# Substitutions in a nanobody against a DUF3284 protein

The target is a DUF3284 domain-containing protein from Bacillales.

Target sequence: MADFRSSVIIAKPLDEVFAYMLDLDNIHEIMPIVVKREKLTEGTITKGTMLKETRRVRASDITSTIEVLEYEENRRFTTKSDSNGLIVEYKYDFYEISEGTQVELEATVKTTGLRMKLTKPFLVKMMKHEDGNQLLNLKDMLEGNHPVEEAEEEKQEEELTEPADEHKKD

Starting nanobody, numbered sequentially along the chain: QVQLVESGGGLVQAGGSLRLSCAASGFTSSINGMAWFRRAPGKEREFVAAIMWINGSLFYTDSVKGRFTISRDHAKNTVSLQMNSLRPEDTAVYYCATYRGAYAPIYWGQGTRVTVSA

Computed backbone of the complex, before any changes:
């Protein structure tokens, strides 16, 4: 059912891991392609919260809207992004274990509209490339294992290597 | 804006080869990868192959693996699809598409027709 999955074990208490992941100020470090997430609804993050997410791909900023579909503090939450006929649901589950916290991610990609449906296998590959390391980054930030330098990585290489250049919207 | 132009389609006998090319113009610095799709008569478009700029990752649908090769030329704004050991079921209009980011709109070319005769 999931189009891709990820799992990590983080040597920190579950409530600390959960709070870190829900703090919008930390999103860029967890998902480097994301510049920011801004809450659009009033109150604390909970079921029904709406967020505006800005992603920078090369030189282009792309915005999307995220709805929190499920929320159980210190247990699980699910986000749904909907932009340009691409719907991505990320389901996160948090488990207390003897080593600390196990975090599991299930990603589901849906498409609407004929042209977007035809591109689904391609989009799944791209979403996994863009977002597939988020739990590893979460672990690194919480355990203090910051990358030494990524000047070449998602930058650039030659590869790459240049920022996204055009505003992208579905 | 990005514009895509495919070329290299034509008529070929089964077992033969063709090389398709896709040239991108316009705001090409925003491109992170390109893909080929095809639409056979009476069928919906389907994914064929893709290449990502950032790490060179290649993706192929199973039915073409080992026969088709997607490559990016030195200019970085053109991709090719080398199609070998062609079969009649490869007959389709082949379309080039851009990848710029998962949430970004996909830009499509107009297509180039490939016909493989028995």
């Amino acid at each position: 059912m999931a189009d891709f999955r990820s799992s990590v074990i983080i040597a920190k208490p579950l409530d600390e891991v959960f709070a870190y992941m829900l703090d919008l100020d930390n999103i860029h470090e967890i998902m480097p392609i994301v510049v920011k997430r801004e809450k659009l609804t009033e109150g604390t993050i909970t079921k029904g919260t709406m967020l505006k997410e800005t992603r920078r791909v090369r030189a282009s900023d792309i915005t999307s809207t995220i709805e929190v579909l499920e929320y159980e503090e210190n247990r699980r939450f699910t986000t749904k992004s909907d932009s340009n006929g691409l719907i991505v649901e990320y389901k996160y589950d948090f488990y207390e274990i003897s080593e600390g916290t196990q975090v599991e991610l299930e990603a589901t990609v849906k498409t609407t509209g004929l042209r977007m449906k035809l591109t689904k296998p391609f989009l799944v590959k791209m979403m996994k490339h863009e977002d597939g390391n988020q739990l590893l980054n979460l672990k690194d930030m919480l355990e203090g294992n910051h990358p030494v330098e990524e000047a070449e990585e998602e930058k650039q290489e030659e590869e790459l290597t240049e920022p996204a250049d055009e505003h992208k919207k579905d | 804006q990005v514009q895509l132009v495919e070329s290299g389609g034509g008529l070929v006998q089964a077992g033969g080869s063709l090389r398709l090319s896709c040239a991108a113009s316009g705001f090409t610095s925003s491109i992170n990868g390109m893909a080929w799709f095809r639409r056979a008569p009476g069928k919906e478009r389907e994914f064929v192959a893709a290449i990502m700029w950032i790490n060179g990752s290649l993706f192929y649908t199973d039915s073409v693996k080992g026969r088709f090769t997607i490559s990016r030329d030195h200019a970085k704004n053109t991709v090719s699809l080398q199609m070998n050991s062609l079969r009649p079921e490869d007959t389709a209009v082949y379309y080039c598409a851009t990848y710029r980011g998962a949430y970004a709109p996909i830009y499509w070319g107009q297509g180039t027709r490939v016909t493989v005769s028995a």

All structures and binding effects described here are computed predictions, and none is an experimental measurement.

Mutant 1. With tyrosine in place of both Phe27 and Phe59 and glutamate in place of Tyr103, the nanobody is predicted to bind more weakly than the starting design, which remains the running best. In CDR3, Tyr103 lies against target Arg55, Ser81, Ser83, Leu86, Val88 and Met127. The mutant cannot be placed reliably, but a carboxylate probably suits this partly nonpolar patch poorly.

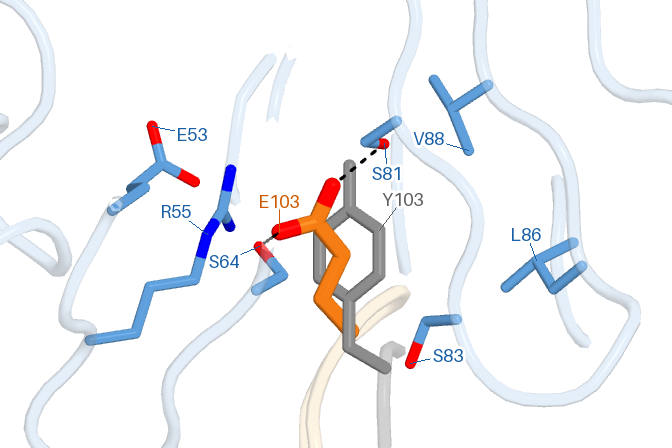
Glutamate in place of Tyr103 near target Arg55, Ser81 and Val88, with the old side chain gray, the new one orange and target residues blue. Throughout, dashed lines are the polar contacts of just the one model drawn; a bond that most other predictions lack is treated as absent in the text.

Mutant 2. Leucine in place of Ser30, tyrosine in place of Ala104 and threonine in place of Pro105 are expected to reduce affinity. Ala104 and Pro105 originally touch target Ile62 and Asn84, respectively, and the new contacts are uncertain. Added bulk or the loss of proline's rigidity could disturb CDR3.

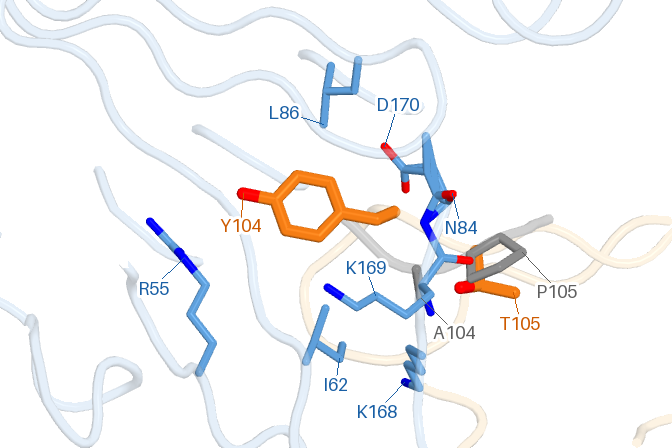
Tyrosine in place of Ala104 and threonine in place of Pro105, overlaid on the earlier pose near target Ile62 and Asn84.

Mutant 3. For glutamine in place of Ile31 and tyrosine in place of both Ala35 and Met52, the predicted effect is negative. Met52 rests on Met126 and His129 of a target helix, and Ala35 grazes target Phe122. Two new rings may crowd this helix, although there is no dependable model to show it.

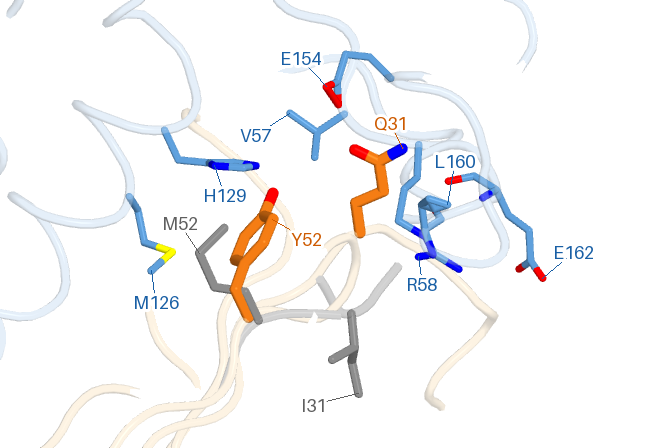
Tyrosine in place of Met52 and glutamine in place of Ile31, overlaid on the earlier pose with target Arg58, Met126 and His129.

Mutant 4. Asparagine in place of Thr28 with alanine in place of Tyr103 is expected to reduce affinity. The mutant's binding mode is unresolved. Since Thr28 has no lasting contact, the likelier cause is the loss of the Tyr103 ring and its hydrogen bond to target Ser81.

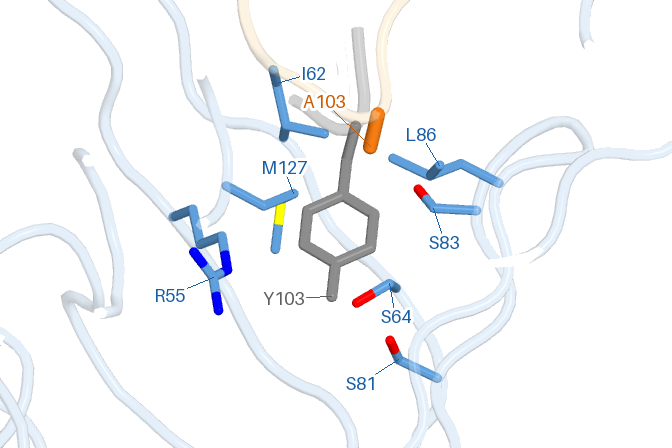
Alanine in place of Tyr103, with target Arg55, Ser81, Leu86 and Met127.

Mutant 5. A nanobody with lysine in place of Ser30, tryptophan in place of Arg100 and tyrosine in place of Pro105 is predicted to bind more weakly. Ser30 and Arg100 only brush target Arg58 and Val57, respectively, while Pro105 meets target Asn84. Repulsion from Arg58 or a distorted CDR3 is plausible, but the new geometry is uncertain.

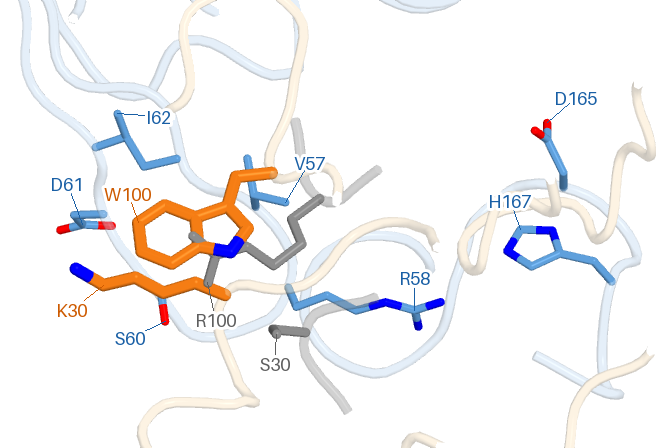
Lysine in place of Ser30 and tryptophan in place of Arg100, with target Val57, Arg58 and Ser60.

Mutant 6. Isoleucine in place of Met52 with serine in place of Gly101 is expected to enhance affinity, and this mutant becomes the running best. The nanobody shifts, and Ser101 hydrogen-bonds to target Glu130, which glycine hardly reached. Ile52 keeps the contact with target Met126 but loses His129. Pairing a hydroxyl with the carboxylate may explain the gain, though neither substitution is tested alone.

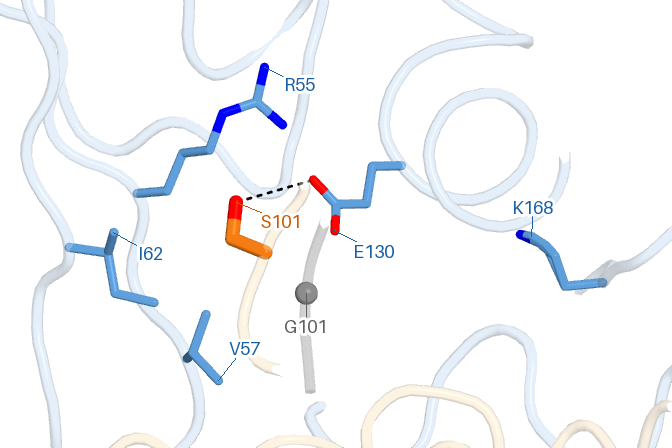
Serine in place of Gly101, with target Val57 and Glu130.

Mutant 7. The predicted effect of methionine in place of Ser30 and serine in place of Ala35 is negative. In the running best, Ala35 sits against target Phe122, and Ser30 skims target Val57 and Ser60. No reliable complex emerges, but a hydroxyl may be a poorer neighbour for the phenyl ring than a methyl group.

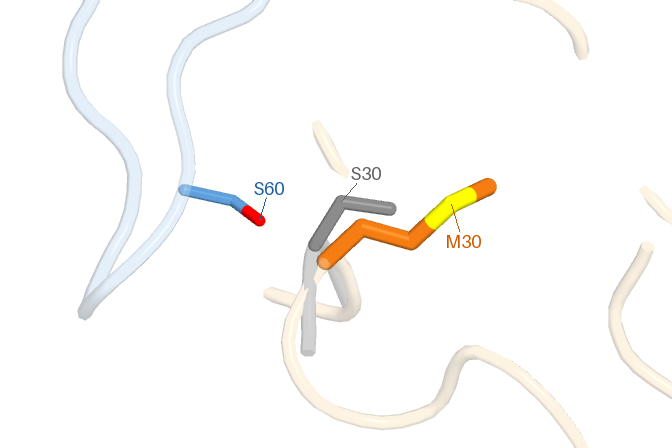
Methionine in place of Ser30, overlaid on the earlier pose beside target Ser60.

Mutant 8. Phenylalanine in place of both Tyr99 and Tyr103 leaves predicted affinity about the same, and the running best stands. In a shifted pose, Phe99 still touches target Phe122 and Met126 but loses the hydrogen bond to Glu130. Phe103 retains target Arg55, Ser83 and Val88 and adds Leu86 and Met127. The rings appear to matter more than their hydroxyls.

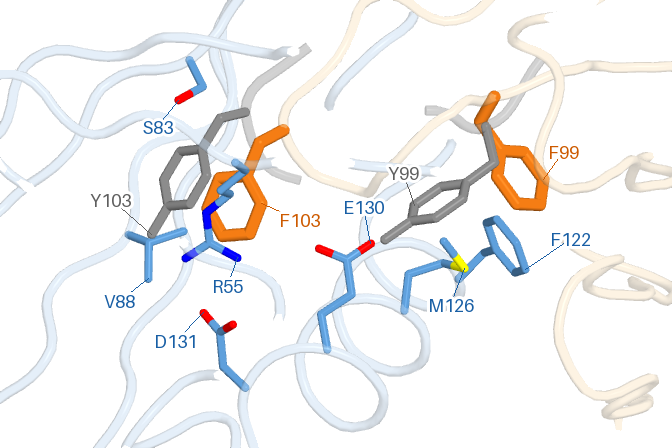
Phenylalanine in place of Tyr99 and Tyr103, with target Arg55, Val88, Phe122 and Glu130.

Mutant 9. With glutamine in place of Ile31 and glutamate in place of Ser101, the nanobody is predicted to bind much more weakly. Its placement is unclear, but replacing the serine that bonds to target Glu130 with an acid probably causes repulsion. Ile31 bonds to target Arg58 through its backbone, so its side chain's role is less evident.

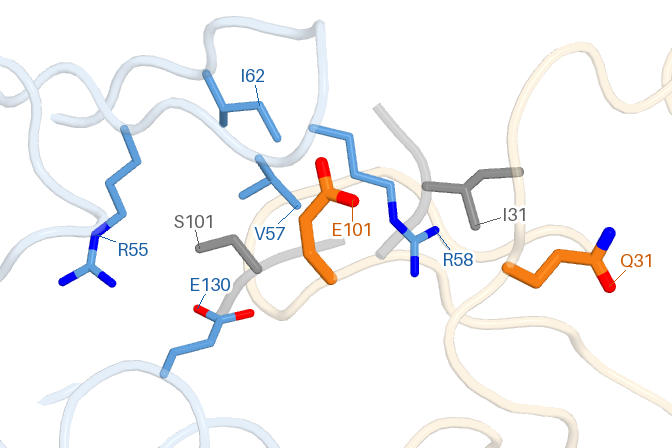
Glutamate in place of Ser101 and glutamine in place of Ile31, with target Arg58 and Glu130.

Mutant 10. For asparagine in place of Thr28 and proline in place of Asn55, the predicted effect is roughly neutral, and neither is kept. Asn55 hydrogen-bonds to target His129 and the backbone of target Lys155, whereas Pro55 only grazes His129 in a shifted pose. Those bonds seem dispensable here, and position 28 still makes no stable contact.

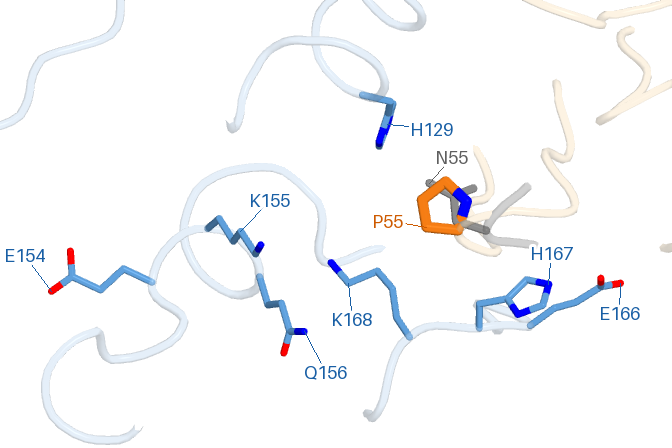
Proline in place of Asn55, with target His129, Lys155 and Gln156.

Mutant 11. Isoleucine in place of Leu58 with methionine in place of Pro105 is expected to reduce affinity sharply. Leu58 has no consistent partner, while Pro105 rests on target Asn84. The mutant gives no trustworthy structure, but a third setback involving Pro105 suggests that its ring helps shape CDR3.

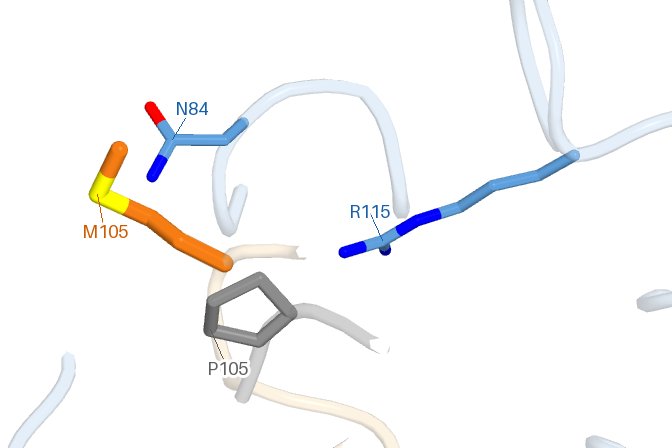
Methionine in place of Pro105, with target Asn84 and Arg115.

Mutant 12. The predicted effect of aspartate in place of Ser57 and arginine in place of Tyr99 is strongly negative. Ser57 makes only glancing contacts, whereas Tyr99 covers target Phe122 and Met126. The new contacts cannot be assigned, but this nonpolar surface, which accepts phenylalanine, probably disfavors a flexible, charged side chain.

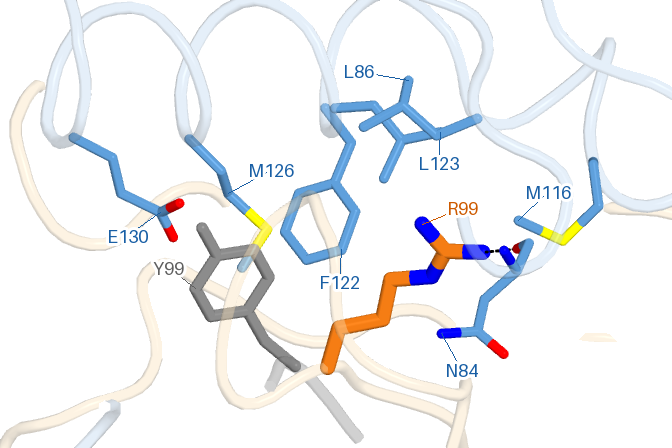
Arginine in place of Tyr99, with target Phe122, Met126 and Glu130.

Mutant 13. With lysine in place of Leu58 and histidine in place of Ala102, the nanobody is predicted to bind more tightly and becomes the running best. Lys58 reaches the target's terminal Asp170, and His102 adds target Val88 to alanine's contact with Met127. As the pose shifts, binder Asn32 takes over from Ser101 in hydrogen-bonding to target Glu130. Either substitution, or the rearrangement, could supply the gain.

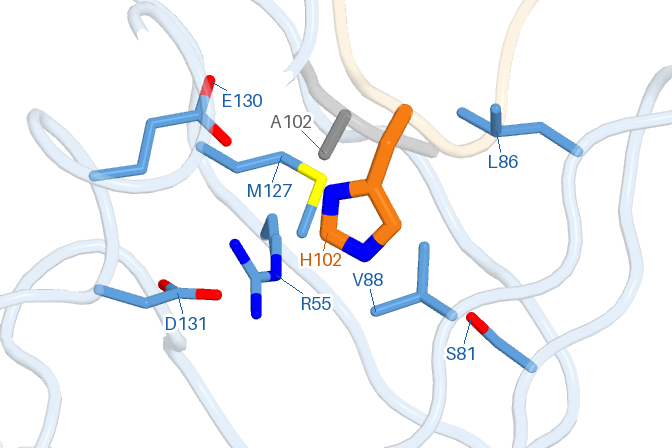
Histidine in place of Ala102, with target Val88, Met127 and Glu130.

Mutant 14. Phenylalanine in place of Ser30 and leucine in place of Asn55 are expected to reduce affinity greatly. Ser30 lightly touches target Val57 and Ser60, and Asn55 now scarcely reaches target His129. These slight contacts do not explain the loss, and the mutant has no well-defined pose.

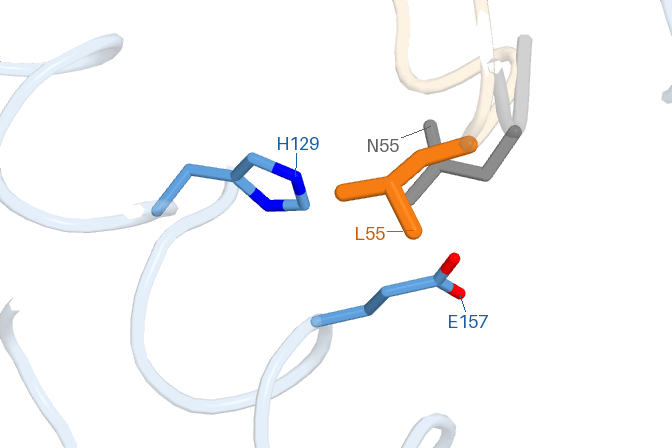
Leucine in place of Asn55, overlaid on the earlier pose with target His129 and Glu157.

Mutant 15. For aspartate in place of Asn32 and phenylalanine in place of Tyr103, the predicted effect is strongly negative. The complex cannot be modelled with confidence, but Asp32 may repel target Glu130, the partner of Asn32. Phe103 is tolerated in mutant 8, yet Tyr103 now hydrogen-bonds to target Glu53, so both substitutions may contribute.

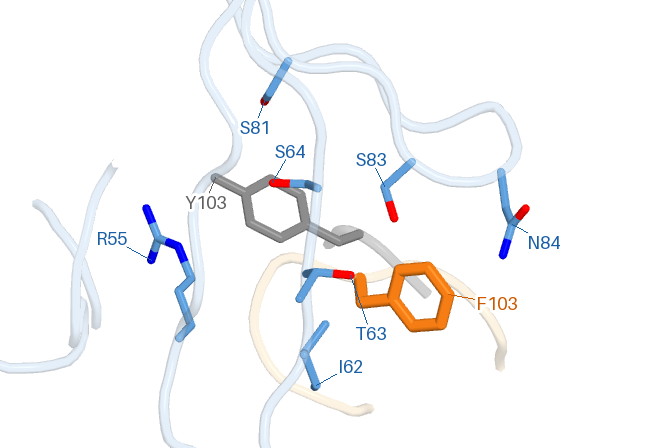
Phenylalanine in place of Tyr103, with target Arg55, Ile62, Ser64 and Ser81.

Mutant 16. With alanine in place of His102 and tryptophan in place of Tyr103, the nanobody is predicted to bind more weakly. Ala102 gives up target Val88 and gains a backbone hydrogen bond to Glu130. Trp103 loses the bond to target Glu53 and settles against Arg55, Ser83, Val88 and Met127. The pose shifts with gains and losses elsewhere, so the contacts offer no clear cause.

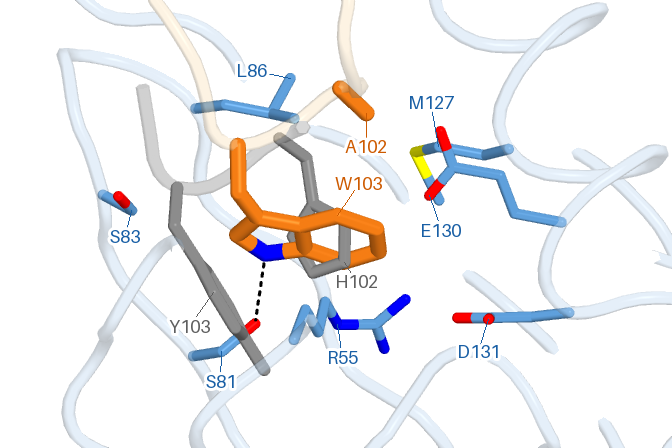
Tryptophan in place of Tyr103 and alanine in place of His102, with target Arg55, Ser83, Met127 and Glu130.

Mutant 17. Aspartate in place of Asn55, alanine in place of His102 and proline in place of Ile106 are expected to enhance affinity greatly, giving a new running best. Where asparagine made little contact, Asp55 forms a salt bridge with target Lys125 and a hydrogen bond to His129. Ala102 lies against target Met126 and Met127, its backbone bonding to Asn84 and Glu130. Pro106 loses isoleucine's contacts with target Thr119 and Leu123, but the pose shifts and framework Phe47 reaches target Leu118 and Thr119. Charge pairing and a stiffer CDR3 may both help, though their effects cannot be separated.

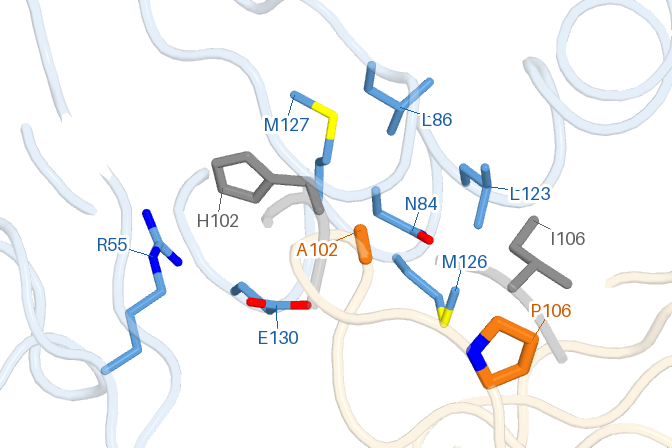
Alanine in place of His102 and proline in place of Ile106, with target Asn84, Leu123, Met127 and Glu130.

Mutant 17 is the best overall. Its interface is modelled with confidence, and it is predicted to bind far more tightly than the starting nanobody. It carries forward Ile52, Asp55, Lys58, Ser101 and Pro106, with position 102 back to alanine.

Final sequence: QVQLVESGGGLVQAGGSLRLSCAASGFTSSINGMAWFRRAPGKEREFVAAIIWIDGSKFYTDSVKGRFTISRDHAKNTVSLQMNSLRPEDTAVYYCATYRSAYAPPYWGQGTRVTVSA

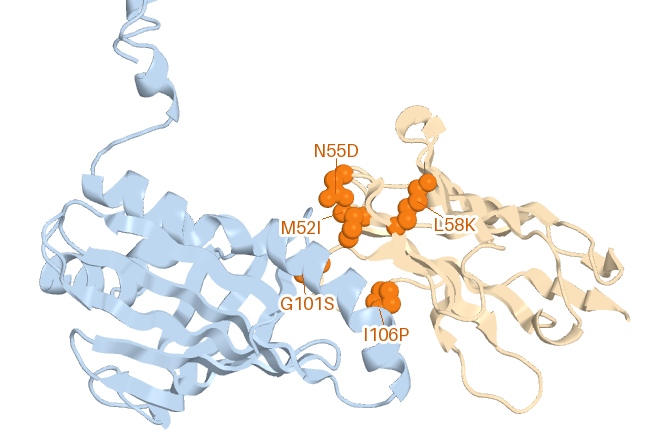
The final complex, with the target pale blue, the nanobody pale orange and side chains that differ from the start as orange spheres.

The predictions favor nonpolar cover for the target helix around Phe122 and Met126, supplied by binder Ala50, Ile52, Phe59 and an aromatic ring at 99. Framework Phe37 and Phe47 extend this cover to target Thr119. They also favor tyrosine at 103, against target Arg55, Ser83 and Met127, with phenylalanine tolerated in one setting. Polar partners complete the preferred interface: aspartate at 55 for target Lys125 and His129, serine at 101 for target Glu130, and the backbones of Ala102 and Ala104 for target Asn84.

The predictions disfavor acids at binder positions 32 and 101, near target Glu130, and loss of the rings at 99 or 103. Every mutant that replaces Ser30, Ile31, Ala35 or Pro105 is also predicted to bind more weakly. Because the substitutions always come in groups, these preferences for individual positions remain inferences.